How does a small helical protein grip a surface where greasy side chains, charges and exposed backbone lie side by side? Covering nonpolar groups is usually rewarding, but a polar group stripped of water generally needs a new partner. This is the problem posed by a site made of loops, strands and helices on the stress-response A/B barrel domain-containing protein from Piloderma croceum.

The target sequence, which may be one domain of the protein: MSQPVNHIVWFKYKDGVDEPTRQSIFDAFLKLKEACILKEAFEGLPVTNLPYIWDIRAGHQSSKEPIAADIDDVFIVIFPTEQHRDYYVQVDDAHANFVKEYMVGKVDALVADFENADAPPSQESRKCGG

The starting binder, 87 residues long: QEDFEDLSEEELEEAIELLEEYEEELDEEIEEVGEDDPLYSTMKRIRDSLKAFLKSIKKDPDDPKNREAATYLVEYMKLYLAYLKSQ

All structures and binding effects described here are computed, and none has been measured. Each round mutates the binder and compares it with the template, meaning the best design so far.

## Round 1: position 72

What happens with tryptophan in place of Tyr72, on the binder's third helix?

Result: The mutation is expected to hurt badly. Tyr72 lies against the target's Leu38, Pro46, Thr48 and His84 and hydrogen-bonds to that histidine, whereas the variant has no reliable bound structure. Tryptophan is bulkier and lacks the hydroxyl, so it may suit neither the space nor the polar partner.

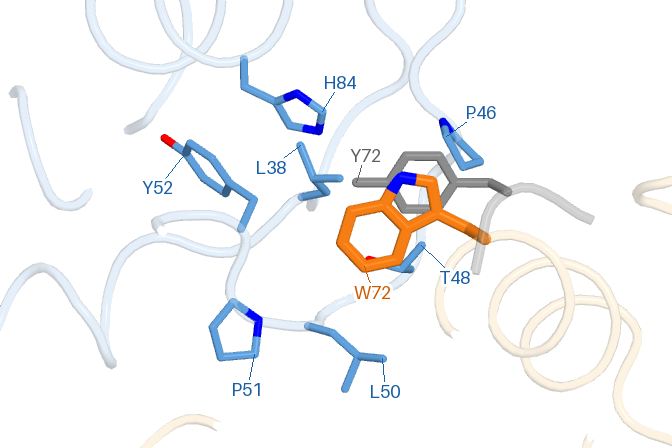
Tryptophan in place of Tyr72 near the target's Leu38, Pro46, Thr48 and His84, with the old side chain gray, the new one orange and target residues blue. These views use one predicted model apiece and draw its polar contacts as dashes; the text follows the consensus of the predictions, so the two can differ.

## Round 2: positions 73 and 75

How does the third helix take phenylalanine in place of Leu73 together with lysine in place of Glu75?

Result: This pair is expected to hurt greatly. In the template, Leu73 touches the target's Leu50 and Glu75 its Met1, but the variant cannot be placed with confidence. Either the larger ring or the reversed charge could be responsible.

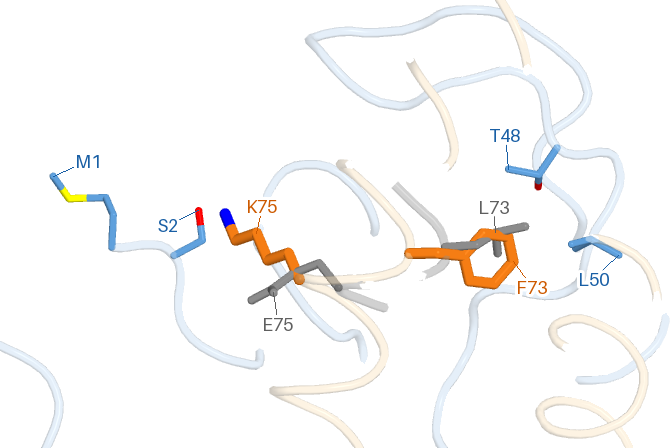
Phenylalanine in place of Leu73 and lysine in place of Glu75, with the target's Met1, Thr48 and Leu50.

## Round 3: positions 79 and 80

Further along that helix, what comes of methionine in place of Leu79 and glutamine in place of Tyr80?

Result: Together they are expected to hurt severely. Both original residues rest on Trp54, in a target strand, and no dependable complex emerges without them. Flexible chains may cover its flat ring less well, though the two effects cannot be separated.

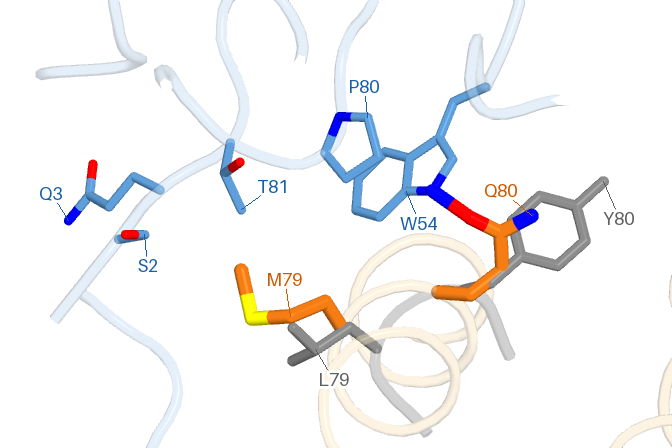
Methionine in place of Leu79 and glutamine in place of Tyr80, with the target's Trp54 and Pro80.

## Round 4: position 80

What about tryptophan in place of Tyr80, in the third helix?

Result: This is expected to help, and the variant becomes the template. Like tyrosine, Trp80 leans on the target's Trp54, but it also hydrogen-bonds to that residue's backbone. An indole offers both a broad face and an NH donor, which plausibly suits an aromatic residue with accessible backbone. Elsewhere, the binder's Thr42 gains a backbone hydrogen bond with the target's Glu34.

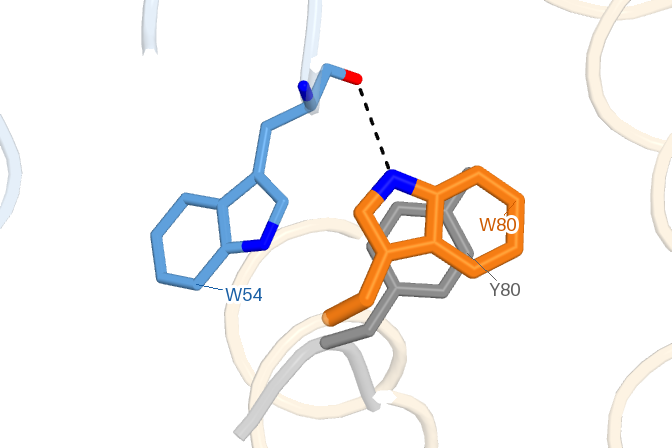
Tryptophan in place of Tyr80, beside the target's Trp54.

## Round 5: positions 80 and 83

How does the third helix fare with alanine in place of Trp80 and histidine in place of Tyr83?

Result: The combination is expected to hurt. Both new residues still touch the target's Trp54, but Ala80 cannot make the backbone hydrogen bond. His83 gives up tyrosine's contact with the target's Ile78 and its hydrogen bonds to Asp55 and Arg57. Contacts also rearrange around the binder's second helix, so the smaller side chains may let it settle differently.

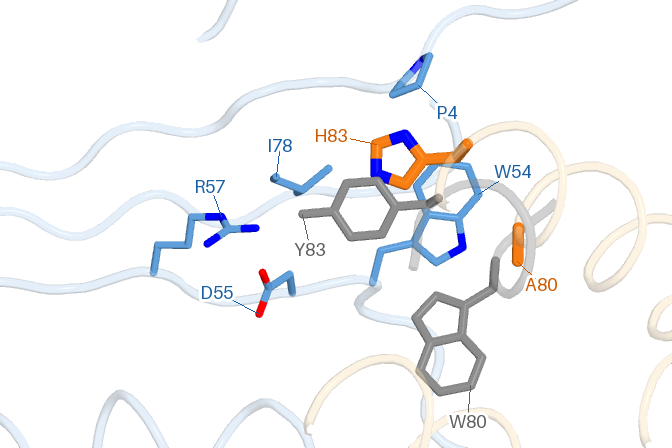
Alanine in place of Trp80 and histidine in place of Tyr83, with the target's Trp54, Asp55, Arg57 and Ile78.

## Round 6: position 50

What follows from valine in place of Leu50, in the binder's second helix?

Result: It is expected to hurt. The binder's Leu50 only grazes the target's own Leu50, and valine makes no lasting contact. Backbone hydrogen bonds from the binder's Pro38 and Thr42 to the target's Lys33 and Glu34 also disappear. Valine is shorter and less suited to helices, so the effect may travel through the binder's fold.

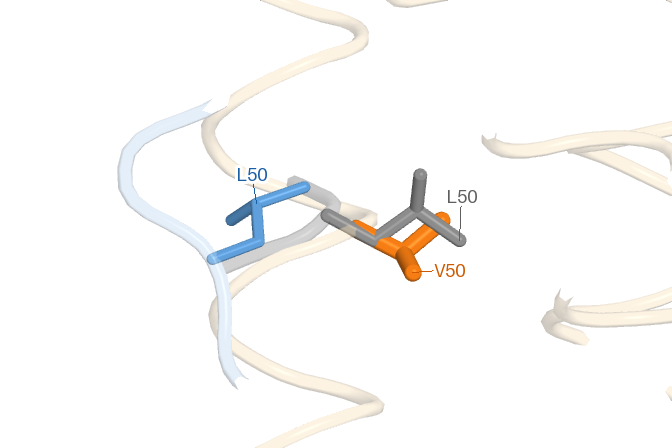
Valine in place of the binder's Leu50, near the target's Leu50.

## Round 7: positions 38 and 83

What is the effect of glutamate in place of Pro38, in a loop, with lysine in place of Tyr83, in the third helix?

Result: These mutations are expected to hurt heavily. Pro38 makes a backbone hydrogen bond with the target's Lys33, and Tyr83 spans its Trp54, Asp55, Arg57 and Ile78, but the variant finds no convincing position. A looser loop, the missing aromatic ring, or both might explain it.

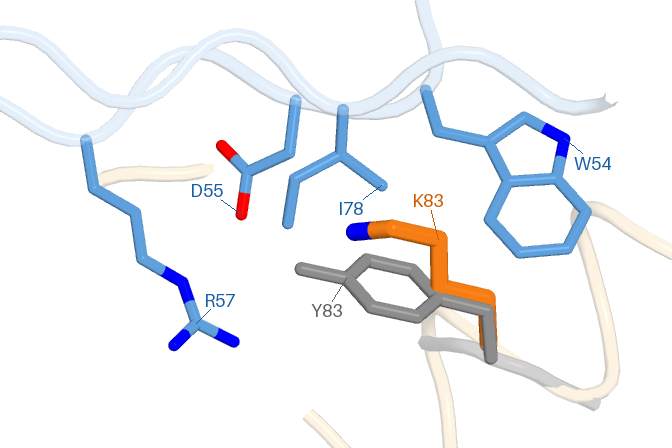
Lysine in place of Tyr83, laid onto the template's pose, with the target's Trp54, Asp55, Arg57 and Ile78.

## Round 8: position 76

Midway along the third helix, what does glycine in place of Tyr76 do?

Result: Glycine is expected to hurt a great deal. Tyr76 nestles against the target's Tyr52, Trp54 and Pro80 and hydrogen-bonds to the Tyr52 backbone. With glycine, no trustworthy complex is predicted, probably because it leaves this nonpolar patch uncovered and loosens the helix.

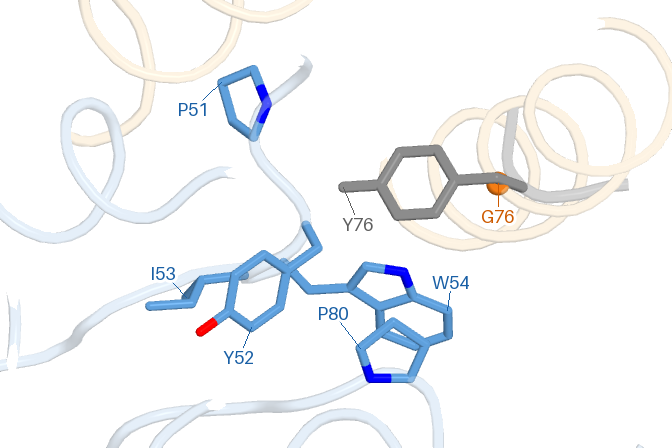
Glycine in place of Tyr76, laid onto the template's pose, with the target's Tyr52, Trp54 and Pro80.

## Round 9: positions 46 and 79

What happens with tyrosine in place of Ile46, in the second helix, and isoleucine in place of Leu79, in the third?

Result: The pair is expected to hurt sharply. Yet Tyr46 keeps isoleucine's contact with the target's Pro51 and also reaches its Leu50, while position 79 still meets its Trp54. The contacts do not explain the setback, a reminder that touching more of a target need not improve a design.

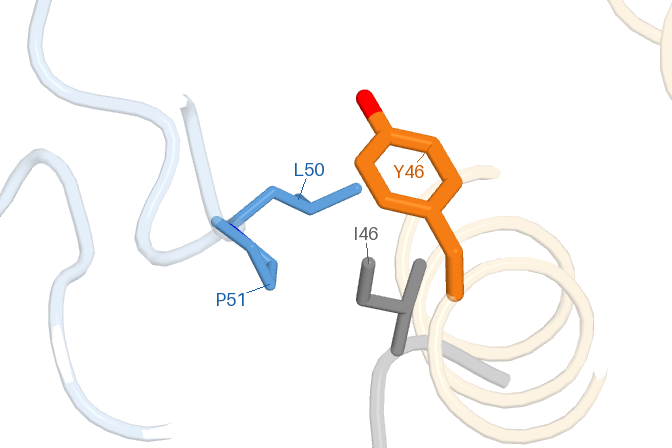
Tyrosine in place of Ile46, with the target's Leu50 and Pro51.

## Round 10: position 69

How does arginine in place of Ala69 play out in the third helix?

Result: Arginine is expected to hurt. Alanine just brushes the target's loop at Pro46, Val47 and Thr48. Arg69 hydrogen-bonds to the Val47 backbone, and the binder's Arg45 gains a bond to the target's Glu34 backbone. These gains may not repay the cost of confining a long, charged chain beside a largely nonpolar loop.

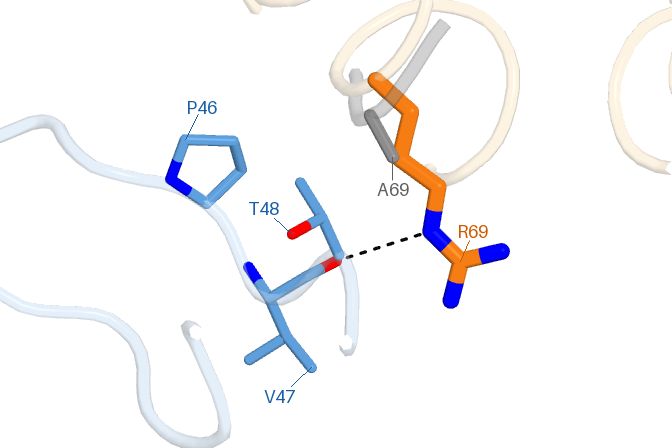
Arginine in place of Ala69, with the target's Pro46, Val47 and Thr48.

## Round 11: position 83

Near the end of the third helix, what comes of leucine in place of Tyr83?

Result: This mutation is expected to hurt badly. Tyrosine combines packing on the target's Trp54, Asp55 and Ile78 with hydrogen bonds to Asp55 and Arg57, while the leucine variant has no credible docked structure. Nonpolar character alone seems insufficient without the ring's reach and the hydroxyl.

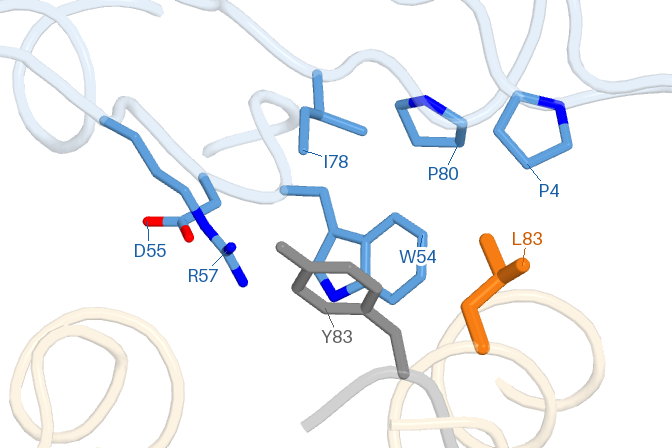
Leucine in place of Tyr83, with the target's Trp54, Asp55, Arg57 and Ile78.

## Round 12: position 76

What does phenylalanine in place of Tyr76 do in the third helix?

Result: It is expected to help, and it joins Trp80 in the template. The hydrogen bond to the target's Tyr52 backbone is gone, but the ring stays against Tyr52, Trp54 and Pro80. Both Phe76 and the binder's Tyr72 now touch the target's Met1. Considered alongside glycine, this suggests that the ring is what matters, and that the hydroxyl may cost more to bury than its bond returns.

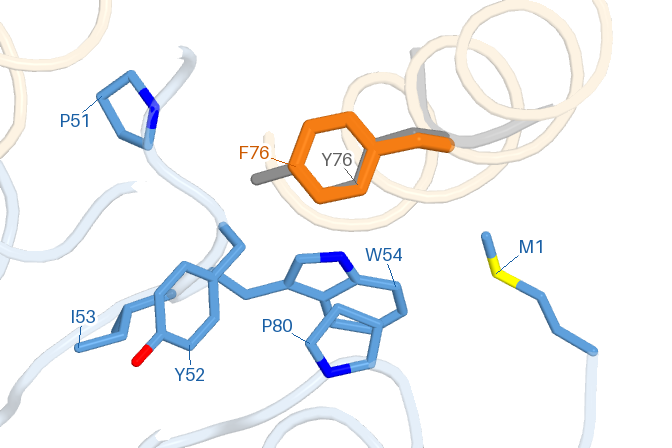
Phenylalanine in place of Tyr76, with the target's Met1, Tyr52, Trp54 and Pro80.

## Round 13: position 80

With Phe76 present in the same helix, what is the effect of tyrosine in place of Trp80?

Result: The reversal is expected to hurt. Tyrosine still lies on the target's Trp54 but loses the bond to its backbone, and the backbone link between the binder's Thr42 and the target's Glu34 also goes. This mirrors round 4 and supports the same reading of the indole.

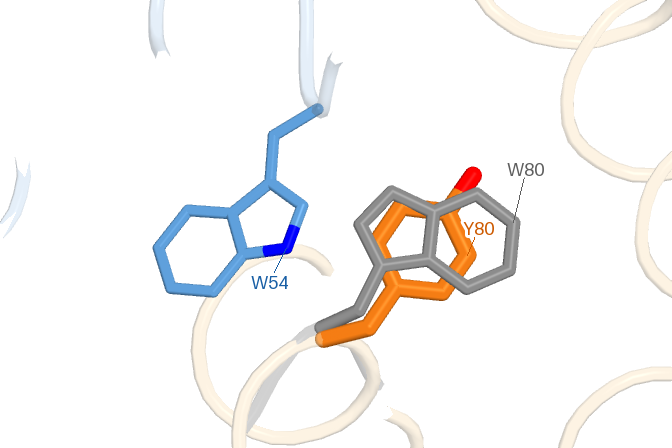
Tyrosine in place of Trp80, beside the target's Trp54.

## Round 14: positions 41 and 79

What follows from asparagine in place of Ser41, in the second helix, and aspartate in place of Leu79, in the third?

Result: Together they are expected to help, and both enter the template. Serine's hydrogen bond to the target's Glu34 gives way to a glancing contact, while the binder's Thr42 gains a hydrogen bond to that glutamate. Asp79 still touches the target's Trp54, but binder positions 72, 75 and 79 leave its Met1. The contacts offer no clear reason for the gain, and neither mutation can be credited alone.

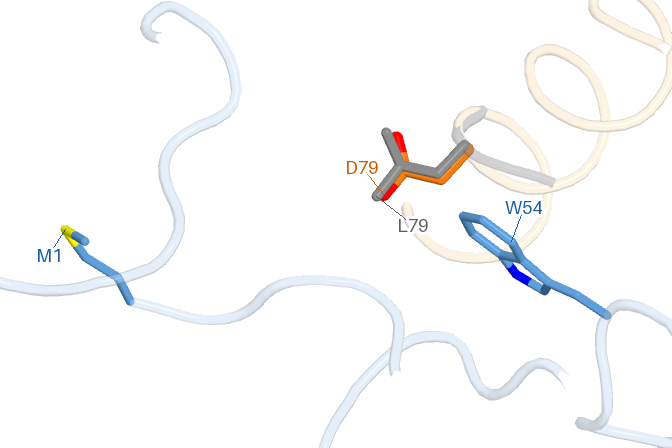
Aspartate in place of Leu79, with the target's Met1 and Trp54.

## Round 15: positions 68 and 73

How does the third helix respond to glutamine in place of Glu68 and valine in place of Leu73?

Result: This pair is expected to make little difference, so the template stays. Position 68 lets go of the target's Pro46, and position 73 keeps the target's Thr48 but no longer reaches its Leu50. The binder's Phe53 now meets that leucine, perhaps compensating.

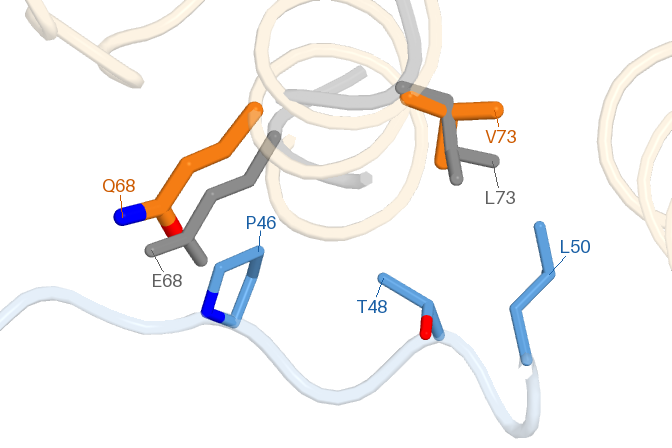
Glutamine in place of Glu68 and valine in place of Leu73, with the target's Pro46, Thr48 and Leu50.

## Round 16: positions 69 and 83

What about glycine in place of Ala69 with phenylalanine in place of Tyr83, both in the third helix?

Result: The two are expected to hurt. Gly69 skims only Pro46 of the target loop that alanine brushed. Phe83 preserves the packing on the target's Trp54, Asp55 and Ile78 but cannot hydrogen-bond to Asp55. The missing hydroxyl is a plausible cause, although glycine may also weaken the helix.

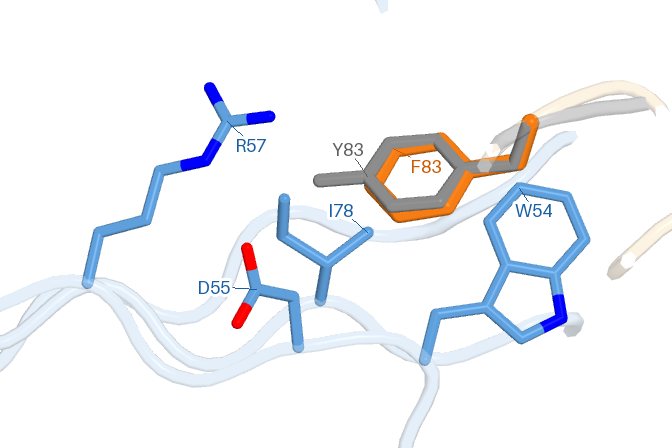
Phenylalanine in place of Tyr83, with the target's Trp54, Asp55, Arg57 and Ile78.

## Round 17: position 83

What happens with histidine in place of Tyr83 as the third helix's only mutation?

Result: Histidine is expected to hurt greatly. It retains contact with the target's Trp54 but loses Ile78 and Asp55, including the hydrogen bond. Although aromatic and polar, it is probably too short to bridge these strand residues.

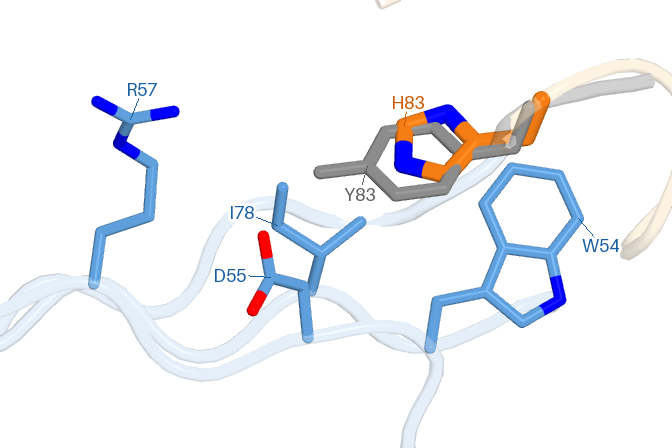
Histidine in place of Tyr83, with the target's Trp54, Asp55, Arg57 and Ile78.

## What this target wants

The best design comes from round 14 and carries Asn41, Phe76, Asp79 and Trp80. It is expected to bind far better than the starting design, and its interface is predicted with confidence.

Its sequence: QEDFEDLSEEELEEAIELLEEYEEELDEEIEEVGEDDPLYNTMKRIRDSLKAFLKSIKKDPDDPKNREAATYLVEFMKDWLAYLKSQ

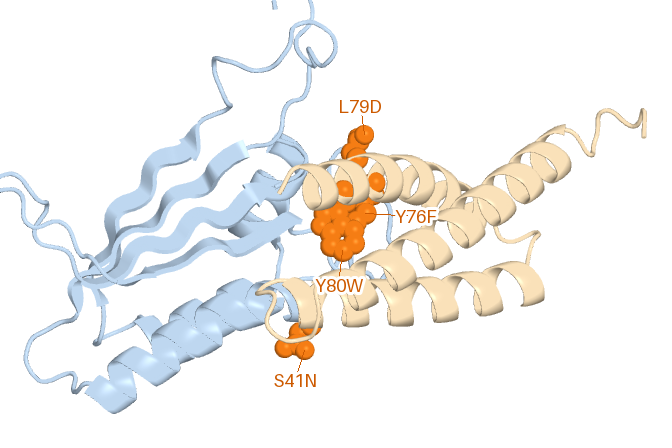
The whole final complex, with the target pale blue, the binder pale orange and side chains that differ from the start as orange spheres.

The predictions favor a row of aromatic residues along the binder's third helix, each matched to its surroundings. Tyr72 fits against the target's Leu38, Pro46 and Thr48 while bonding to His84. Phe76 gives the target's Tyr52, Trp54 and Pro80 a plain nonpolar ring. Trp80 engages both the side chain and the backbone of the target's Trp54. Tyr83 reaches across the target's Trp54 and Ile78 and offers a hydroxyl to Asp55.

In support, the binder's Pro38 and Thr42 hydrogen-bond to the target's Lys33 and Glu34, while its Ile46 and Ser49 meet the target's Pro51 and Leu50. The modelled interface accepts aspartate at binder position 79 and valine at 73, though each was tried only with a partner mutation.

The predictions argue against tryptophan at binder position 72, glycine at 76, a return to tyrosine at 80, leucine or histidine at 83, arginine at 69 and valine at 50. Above all, they favor rings of the appropriate size, with polar groups chosen position by position, since an extra contact or hydrogen bond is no guarantee of a better design.